# Fitting a helical minibinder to a surface of strands and loops

The surface this binder covered had a floor of largely nonpolar strands, with loops on either side. One side offered a methionine and several glycines, the other a proline and a tryptophan among charged neighbors. It belonged to the NADH:ubiquinone oxidoreductase intermediate-associated protein 30 domain-containing protein.

Target sequence: MNLNPAWEYVADNVMGGVSNGGMRQETYQSRKAAILYGNLSLDNNGGFIQIASDLNSDGTAFDASMWTGLELDVSGNSDRYDIRLRTDQLTKPWESFRTEFTATPDWQTLRIPFGTFTSHKTEAIFDPTQLRRIGILAIGRKFHAEVAVAGVRLYRI

The starting design, a 91-residue minibinder: MSEEEKRRMVERVARELKENGRDYLEDKERGIDLYELYLMKEFLKRARKKAKEAGNMELYNYLDQLIKAVAAGDAKEFAKILEETLKRFGV

Modelled complex:
């Protein structure tokens, strides 16, 4: 099932950070993609850039319980990036479900079962019936980010 | 949305605001990074949208003031507005 996220770019500069980057939507290595790019700085307690989207335009939860996990087409500069999921289970803004990936130069299709996401700052166990939001983050280090995302799908076995 | 659904939404917003507002003030005292500040601001924006959907513009206006206090880094103003909000919406 194609999710077709409406990606929004946010960087730490909206809160006083000095990371510099953006999002482009263009052809990347022969595929139309959203590209998160920039130079991360930890100055001023910063150190993030992201693209993120609610799954429903009204911000409500999406029931993904018939699906095994996420499937993403990614490419980039061989650095590490986070995928972070948020659900309506979460009551605190810093709670999430997380995994990491390496953005290899050749396009790859990642298949990430929901059960492999790790809980962050919460004891909640990921409930696919309440999936609300997805984000791709470059965070926590001084580095150059370049990651392209071409497809985002739900898959099942 | 029924009047019962609107009331439950306002109660949920107020309960989450009480918990998250207290946690924010504790984190601000200890030092807080900009990603956490961004996430708190986004929580408040989502809560403000829920207040509008419930037709509760008084709660909407309080949440708007809290968003401005977070953006300004003004923990004293945030704490003052938070106390007033919780007093009016009773959790």

All structures and outcomes here are predictions, with no affinity measurements behind them. Each round mutated the working design, meaning the best so far, and was compared with it.

## Round 1: Y35I and K49R

On the binder's second helix, Tyr35 lay against the target's Phe48, Leu137 and Ile139, while Lys49 hydrogen-bonded to the backbone of target Asp58. With Y35I and K49R, the variant badly underperformed the start in silico and was dropped. No reliable binding arrangement emerged. Isoleucine may have been too short to cover the nonpolar floor, though the two mutations were not separated.

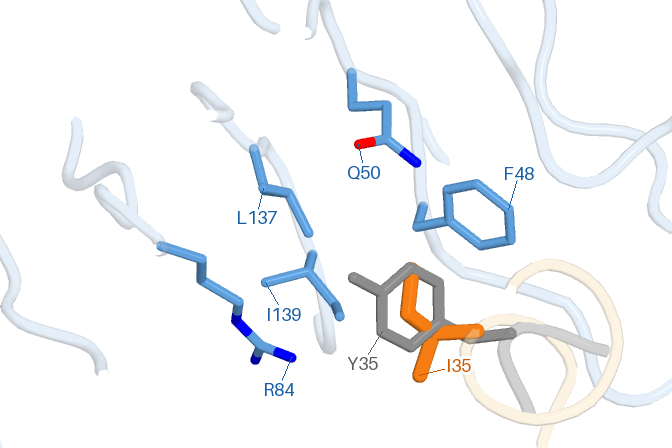
Y35I, with the old side chain in gray, the new one in orange, and target Phe48, Gln50, Arg84, Leu137 and Ile139 in blue. Here and below, any dashes link polar atoms that lie close in one sampled model; some don't hold up in repeat predictions, and the text doesn't count them.

## Round 2: E19Y and Y24F

E19Y and Y24F altered the binder's first helix, where Glu19 grazed target Lys92 and Tyr24 grazed target Trp94. The pair underperformed in silico and was set aside. The binder could not be placed with confidence, and such faint original contacts do not explain why.

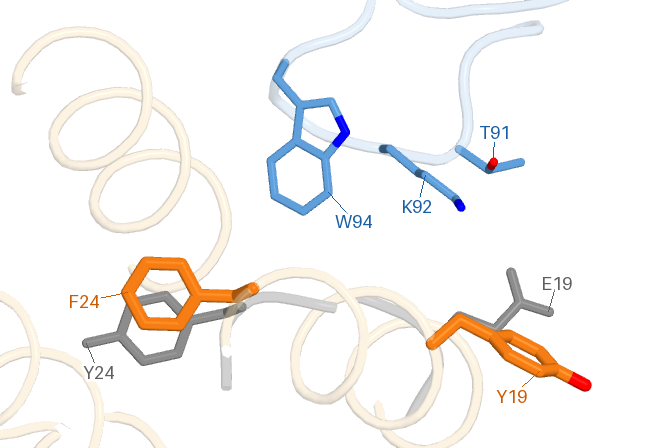
Y24F and E19Y beside target Thr91, Lys92 and Trp94.

## Round 3: E16T and M40I

E16T replaced a first-helix glutamate that just reached target Thr91, and M40I a second-helix methionine that brushed target Pro93 and Trp94. In silico, the starting design outperformed this variant and stayed in place. The new complex was too uncertain to interpret. Both replacements branch near the backbone, which helices tend to dislike, so either could have contributed.

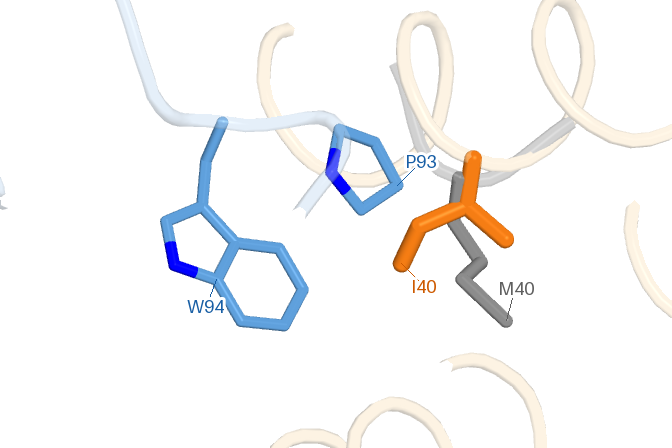
M40I near target Pro93 and Trp94.

## Round 4: V70N

Val70, on the binder's third helix, made only glancing contact with target Met15. Its replacement, V70N, underperformed in silico and was not kept. There was no dependable model of the complex, but a polar amide may have disturbed packing among the binder's own helices.

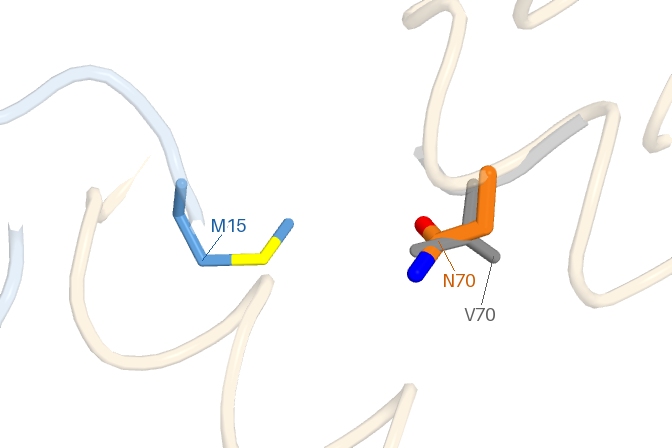
V70N near target Met15, with the variant laid onto the earlier design's pose.

## Round 5: E16L

E16L changed only binder Glu16, the residue at the fringe of target Thr91. It outperformed the start in silico by a wide margin and became the working design.

Leu16 now rested against Thr91, probably giving that residue's methyl group a better partner than a carboxylate. Binder Tyr35 also gained a hydrogen bond to target Gln50. Binder Arg46 stopped packing against target Arg132, and binder Lys49 lost its bond to target Asp58.

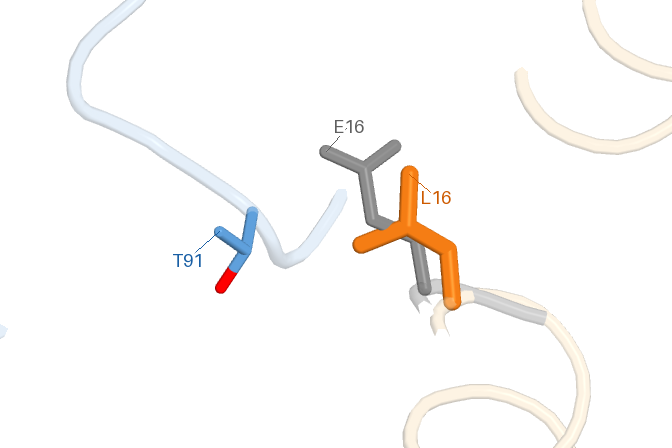
E16L next to target Thr91.

## Round 6: L34P

L34P replaced a second-helix leucine nestled among the target's Asp12, Met15, Gly16, Asn45 and Gly46, its backbone hydrogen-bonded to that of Asn45. The result underperformed severely in silico, so leucine stayed. No trustworthy pose was found. Proline lacks both leucine's reach and a backbone NH, so it plausibly compromised the packing and perhaps the hydrogen bond.

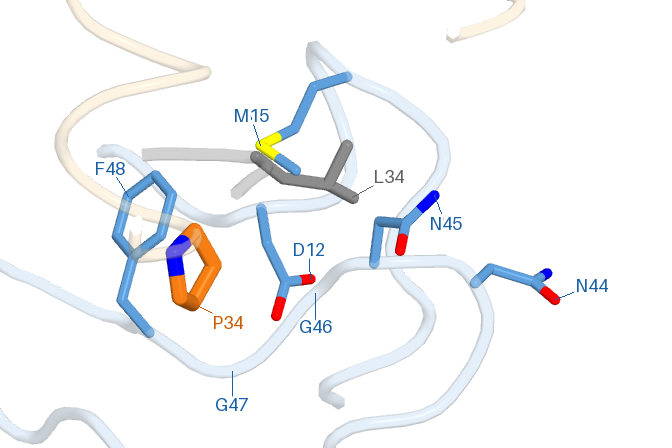
L34P among target Asp12, Met15, Asn44, Asn45, Gly46 and Phe48.

## Round 7: N20H

On the binder's first helix, Asn20 hydrogen-bonded to the backbone of target Thr91 and leaned on the adjoining Lys92 and Pro93. N20H greatly underperformed the working design in silico and was discarded. Its placement on the target was uncertain. A histidine ring may be too bulky for a spot that suits a small amide.

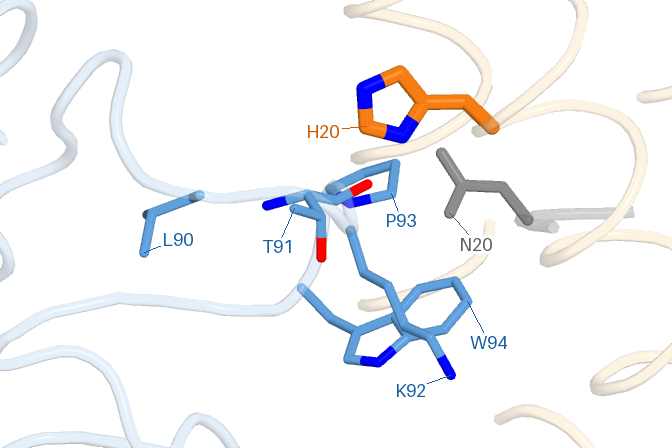
N20H against the target stretch from Leu90 to Trp94.

## Round 8: L34T and Y35Q

L34T and Y35Q put polar side chains where binder Leu34 met the target's glycine-rich loops and binder Tyr35 covered target Phe48, Leu137 and Ile139 while bonding to Gln50. In silico, the combination underperformed heavily and went no further.

Thr34 packed only against target Gly46. Gln35 hydrogen-bonded to target Gln50 and Arg84 but no longer reached Ile139. Binder Asp33 gained salt bridges to target Arg84 and Arg98, while binder Leu16, Asn20 and Leu39 lost some packing. The added polar contacts apparently could not repay the lost nonpolar ones.

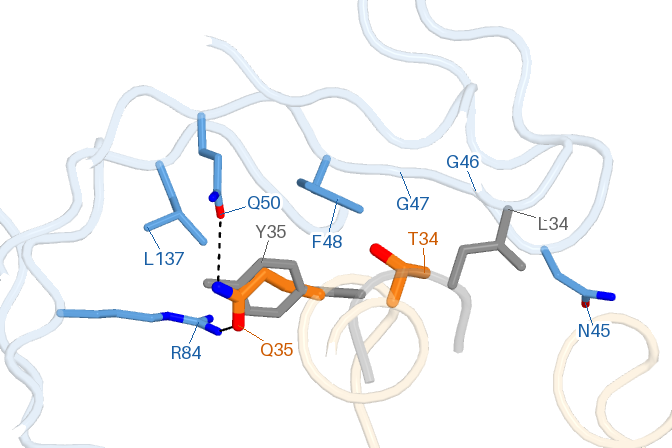
L34T and Y35Q with target Asn45, Gly46, Phe48, Gln50, Arg84 and Leu137.

## Round 9: D27L

Asp27, on the binder's first helix, only skimmed target Trp94. With D27L, the binder outperformed the working design in silico and took its place. Leu27 settled against Trp94, although binder Asn20 eased away from target Lys92. The broad indole ring likely preferred a hydrocarbon neighbor to a short, charged one.

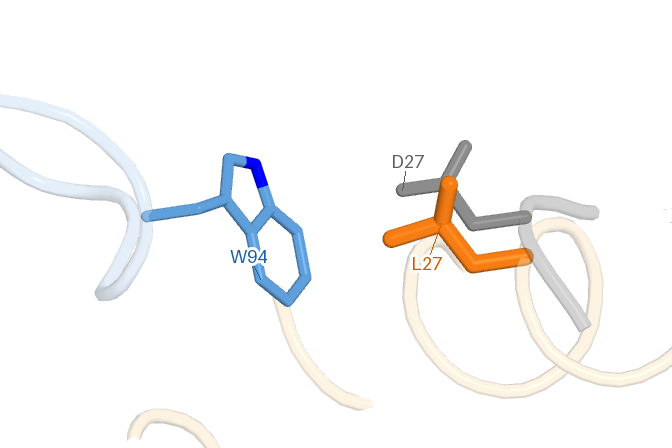
D27L beside target Trp94.

## Round 10: D23E and L27K

D23E lengthened a binder aspartate that formed a salt bridge with target Lys92 and touched Trp94, while L27K replaced the new leucine on that same tryptophan. Together they outperformed the working design in silico, and both were carried forward.

Glu23 kept the old contacts, added packing against Lys92 and hydrogen-bonded to Trp94, so its extra reach may have helped. Lys27 still lay on Trp94, presumably through its hydrocarbon stem, despite the nearby positive charge of target Lys121. Binder Lys49 regained its bond to target Asp58, and binder Leu39 left Trp94. Neither mutation can be credited alone.

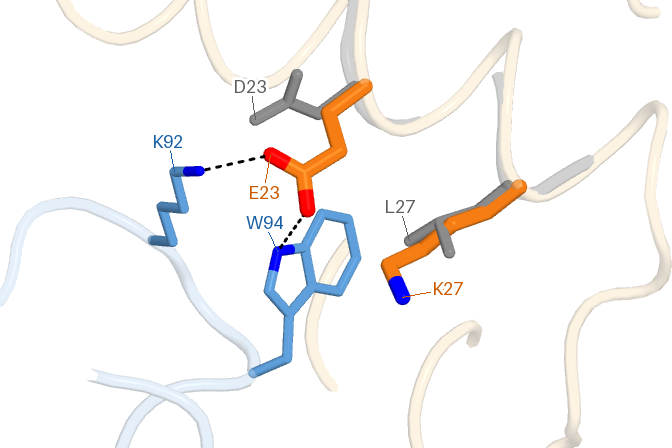
D23E and L27K with target Lys92 and Trp94.

## Round 11: F43H and K49R

F43H and K49R changed the binder's second helix, where Phe43 sat on target Pro93 and Lys49 bonded to the backbone of target Asp58. The variant ran about level in silico and was not adopted. His43 still met Pro93, whereas Arg49 lost the bond and merely grazed target Asp54. That suggests another ring was tolerated and the bond was dispensable.

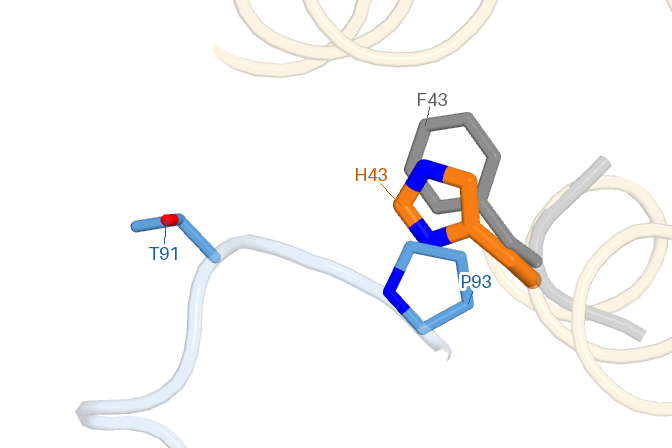
F43H near target Thr91 and Pro93.

## Round 12: L16F and L39I

Two binder leucines changed with L16F and L39I, the first packed against target Thr91 and the second against Pro93. The working design far outperformed this pair in silico and was retained.

Phe16 shifted onto Pro93, which Ile39 also touched, and binder Tyr35 lost hydrogen bonds to target Gln50 and Arg86. Extra bulk or altered branching at the loop may have nudged the second helix out of position.

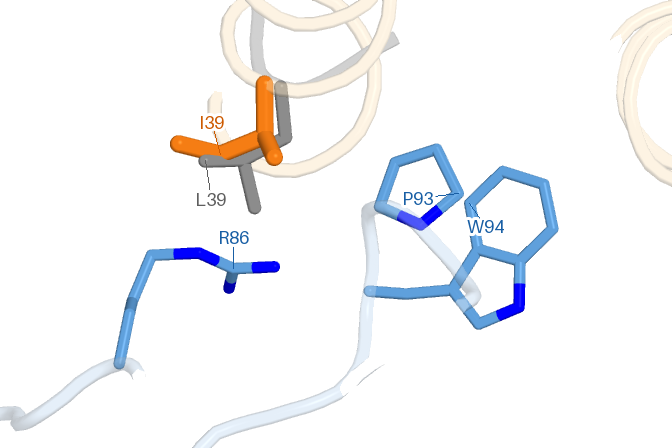
L39I with target Arg86, Pro93 and Trp94.

## Round 13: K27R and L37M

K27R replaced the binder lysine lying on target Trp94, and L37M a second-helix leucine touching target Met15. Performance in silico was essentially unchanged, and neither was kept. Both new residues held the same partners, with Arg27 still close to target Lys121. Binder Tyr38 gained packing on Met15 but lost its hydrogen bond to target Gln50. Both sites seemed to accept similar side chains.

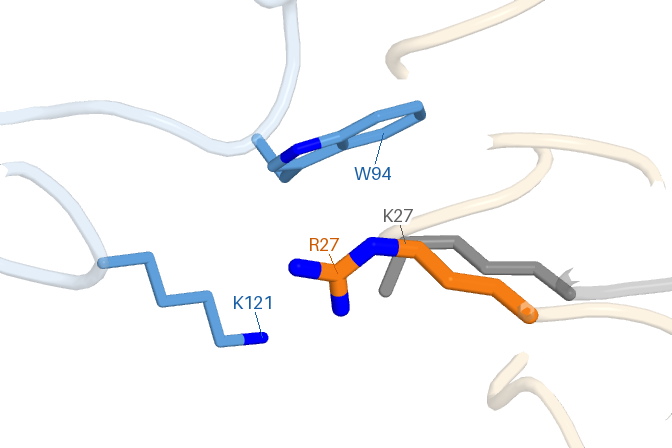
K27R near target Trp94 and Lys121.

## Round 14: N20H and E23D

N20H and E23D altered binder Asn20, bonded to target Thr91, and binder Glu23, which engaged target Lys92 and Trp94. This variant underperformed sharply in silico and was dropped.

His20 kept the backbone bond and pressed against more of the loop, while Asp23 made neither the salt bridge nor the hydrogen bond. Binder Leu16 lost Thr91, and binder Arg46 lost its salt bridge to target Asp88. Crowding by histidine would fit round 7 too, though the shorter acid may have added to the cost.

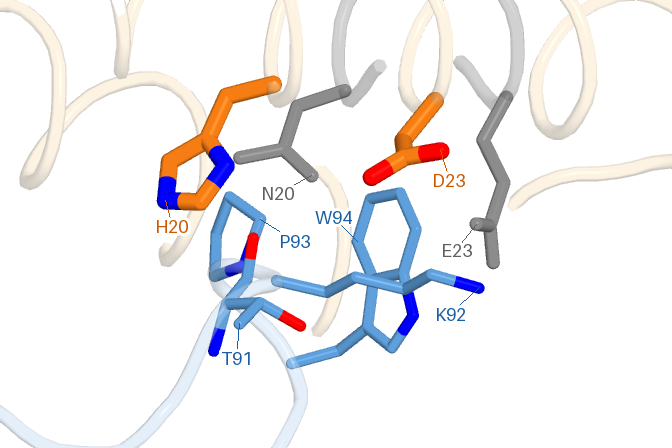
N20H and E23D along target Thr91, Lys92, Pro93 and Trp94.

## Round 15: D33P and F43W

D33P changed a binder loop residue at the edge of target Asn45, and F43W enlarged the ring resting on target Pro93. In silico, the pair outperformed the working design, and both were kept.

Pro33 remained peripheral and Trp43 stayed on Pro93. Binder Leu34 gained contact with target Asn44, while binder Glu23 lost its packing on target Lys92. Proline may have steadied the entry to the second helix, or tryptophan may have covered Pro93 better, but their effects were not isolated.

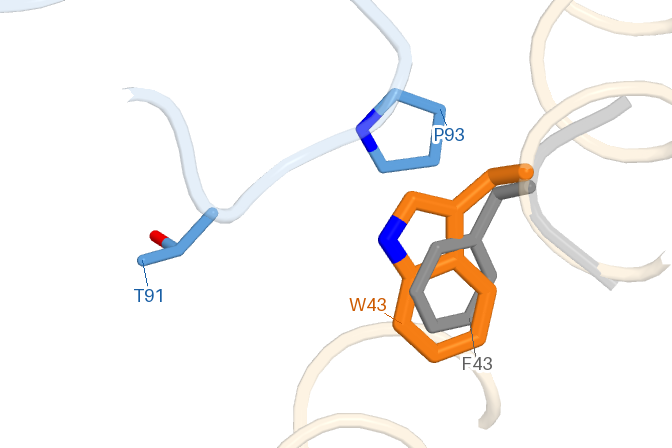
F43W beside target Thr91 and Pro93.

## The final design

The round 15 variant was the best overall and far outperformed the start in silico. It differed from the start by E16L, D23E, D27K, D33P and F43W.

Final sequence: MSEEEKRRMVERVARLLKENGREYLEKKERGIPLYELYLMKEWLKRARKKAKEAGNMELYNYLDQLIKAVAAGDAKEFAKILEETLKRFGV

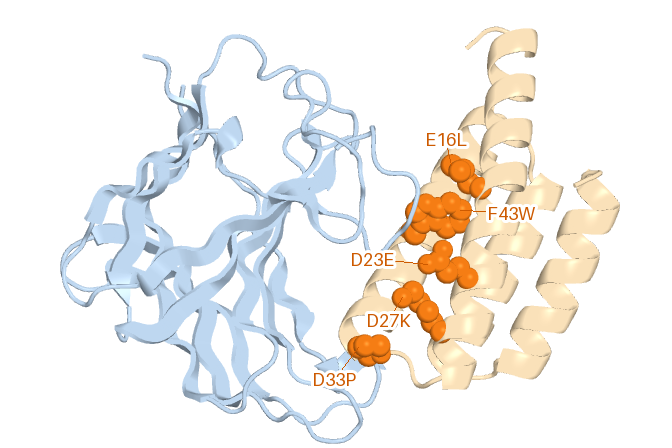
The final complex, with the target in pale blue, the binder in pale orange and side chains that differ from the start as orange spheres.

## What this target wants from a binder

The predictions favored a nonpolar center on the binder's second helix. Leucine at 34 fitted the target's loops around Met15 and Asn45, and tyrosines at 35 and 38 covered target Phe48 while hydrogen-bonding to Gln50. Binder Glu36 and Arg46 formed salt bridges with target Lys121 and Asp88, although neither was varied.

Along the target's Thr91 to Trp94 loop, the models preferred a binder with leucine at 16, a compact asparagine at 20 and a side chain with enough hydrocarbon to lie on the tryptophan at 27. Glutamate at 23, proline at 33 and tryptophan at 43 were favored too, but only within pairs of mutations.

The predictions argued against proline at binder position 34, small polar residues at 34 and 35 together, histidine at 20 and asparagine at 70. Isoleucine at 35, 39 or 40, and threonine or phenylalanine at 16, appeared only in underperforming pairs, so their individual costs remained uncertain.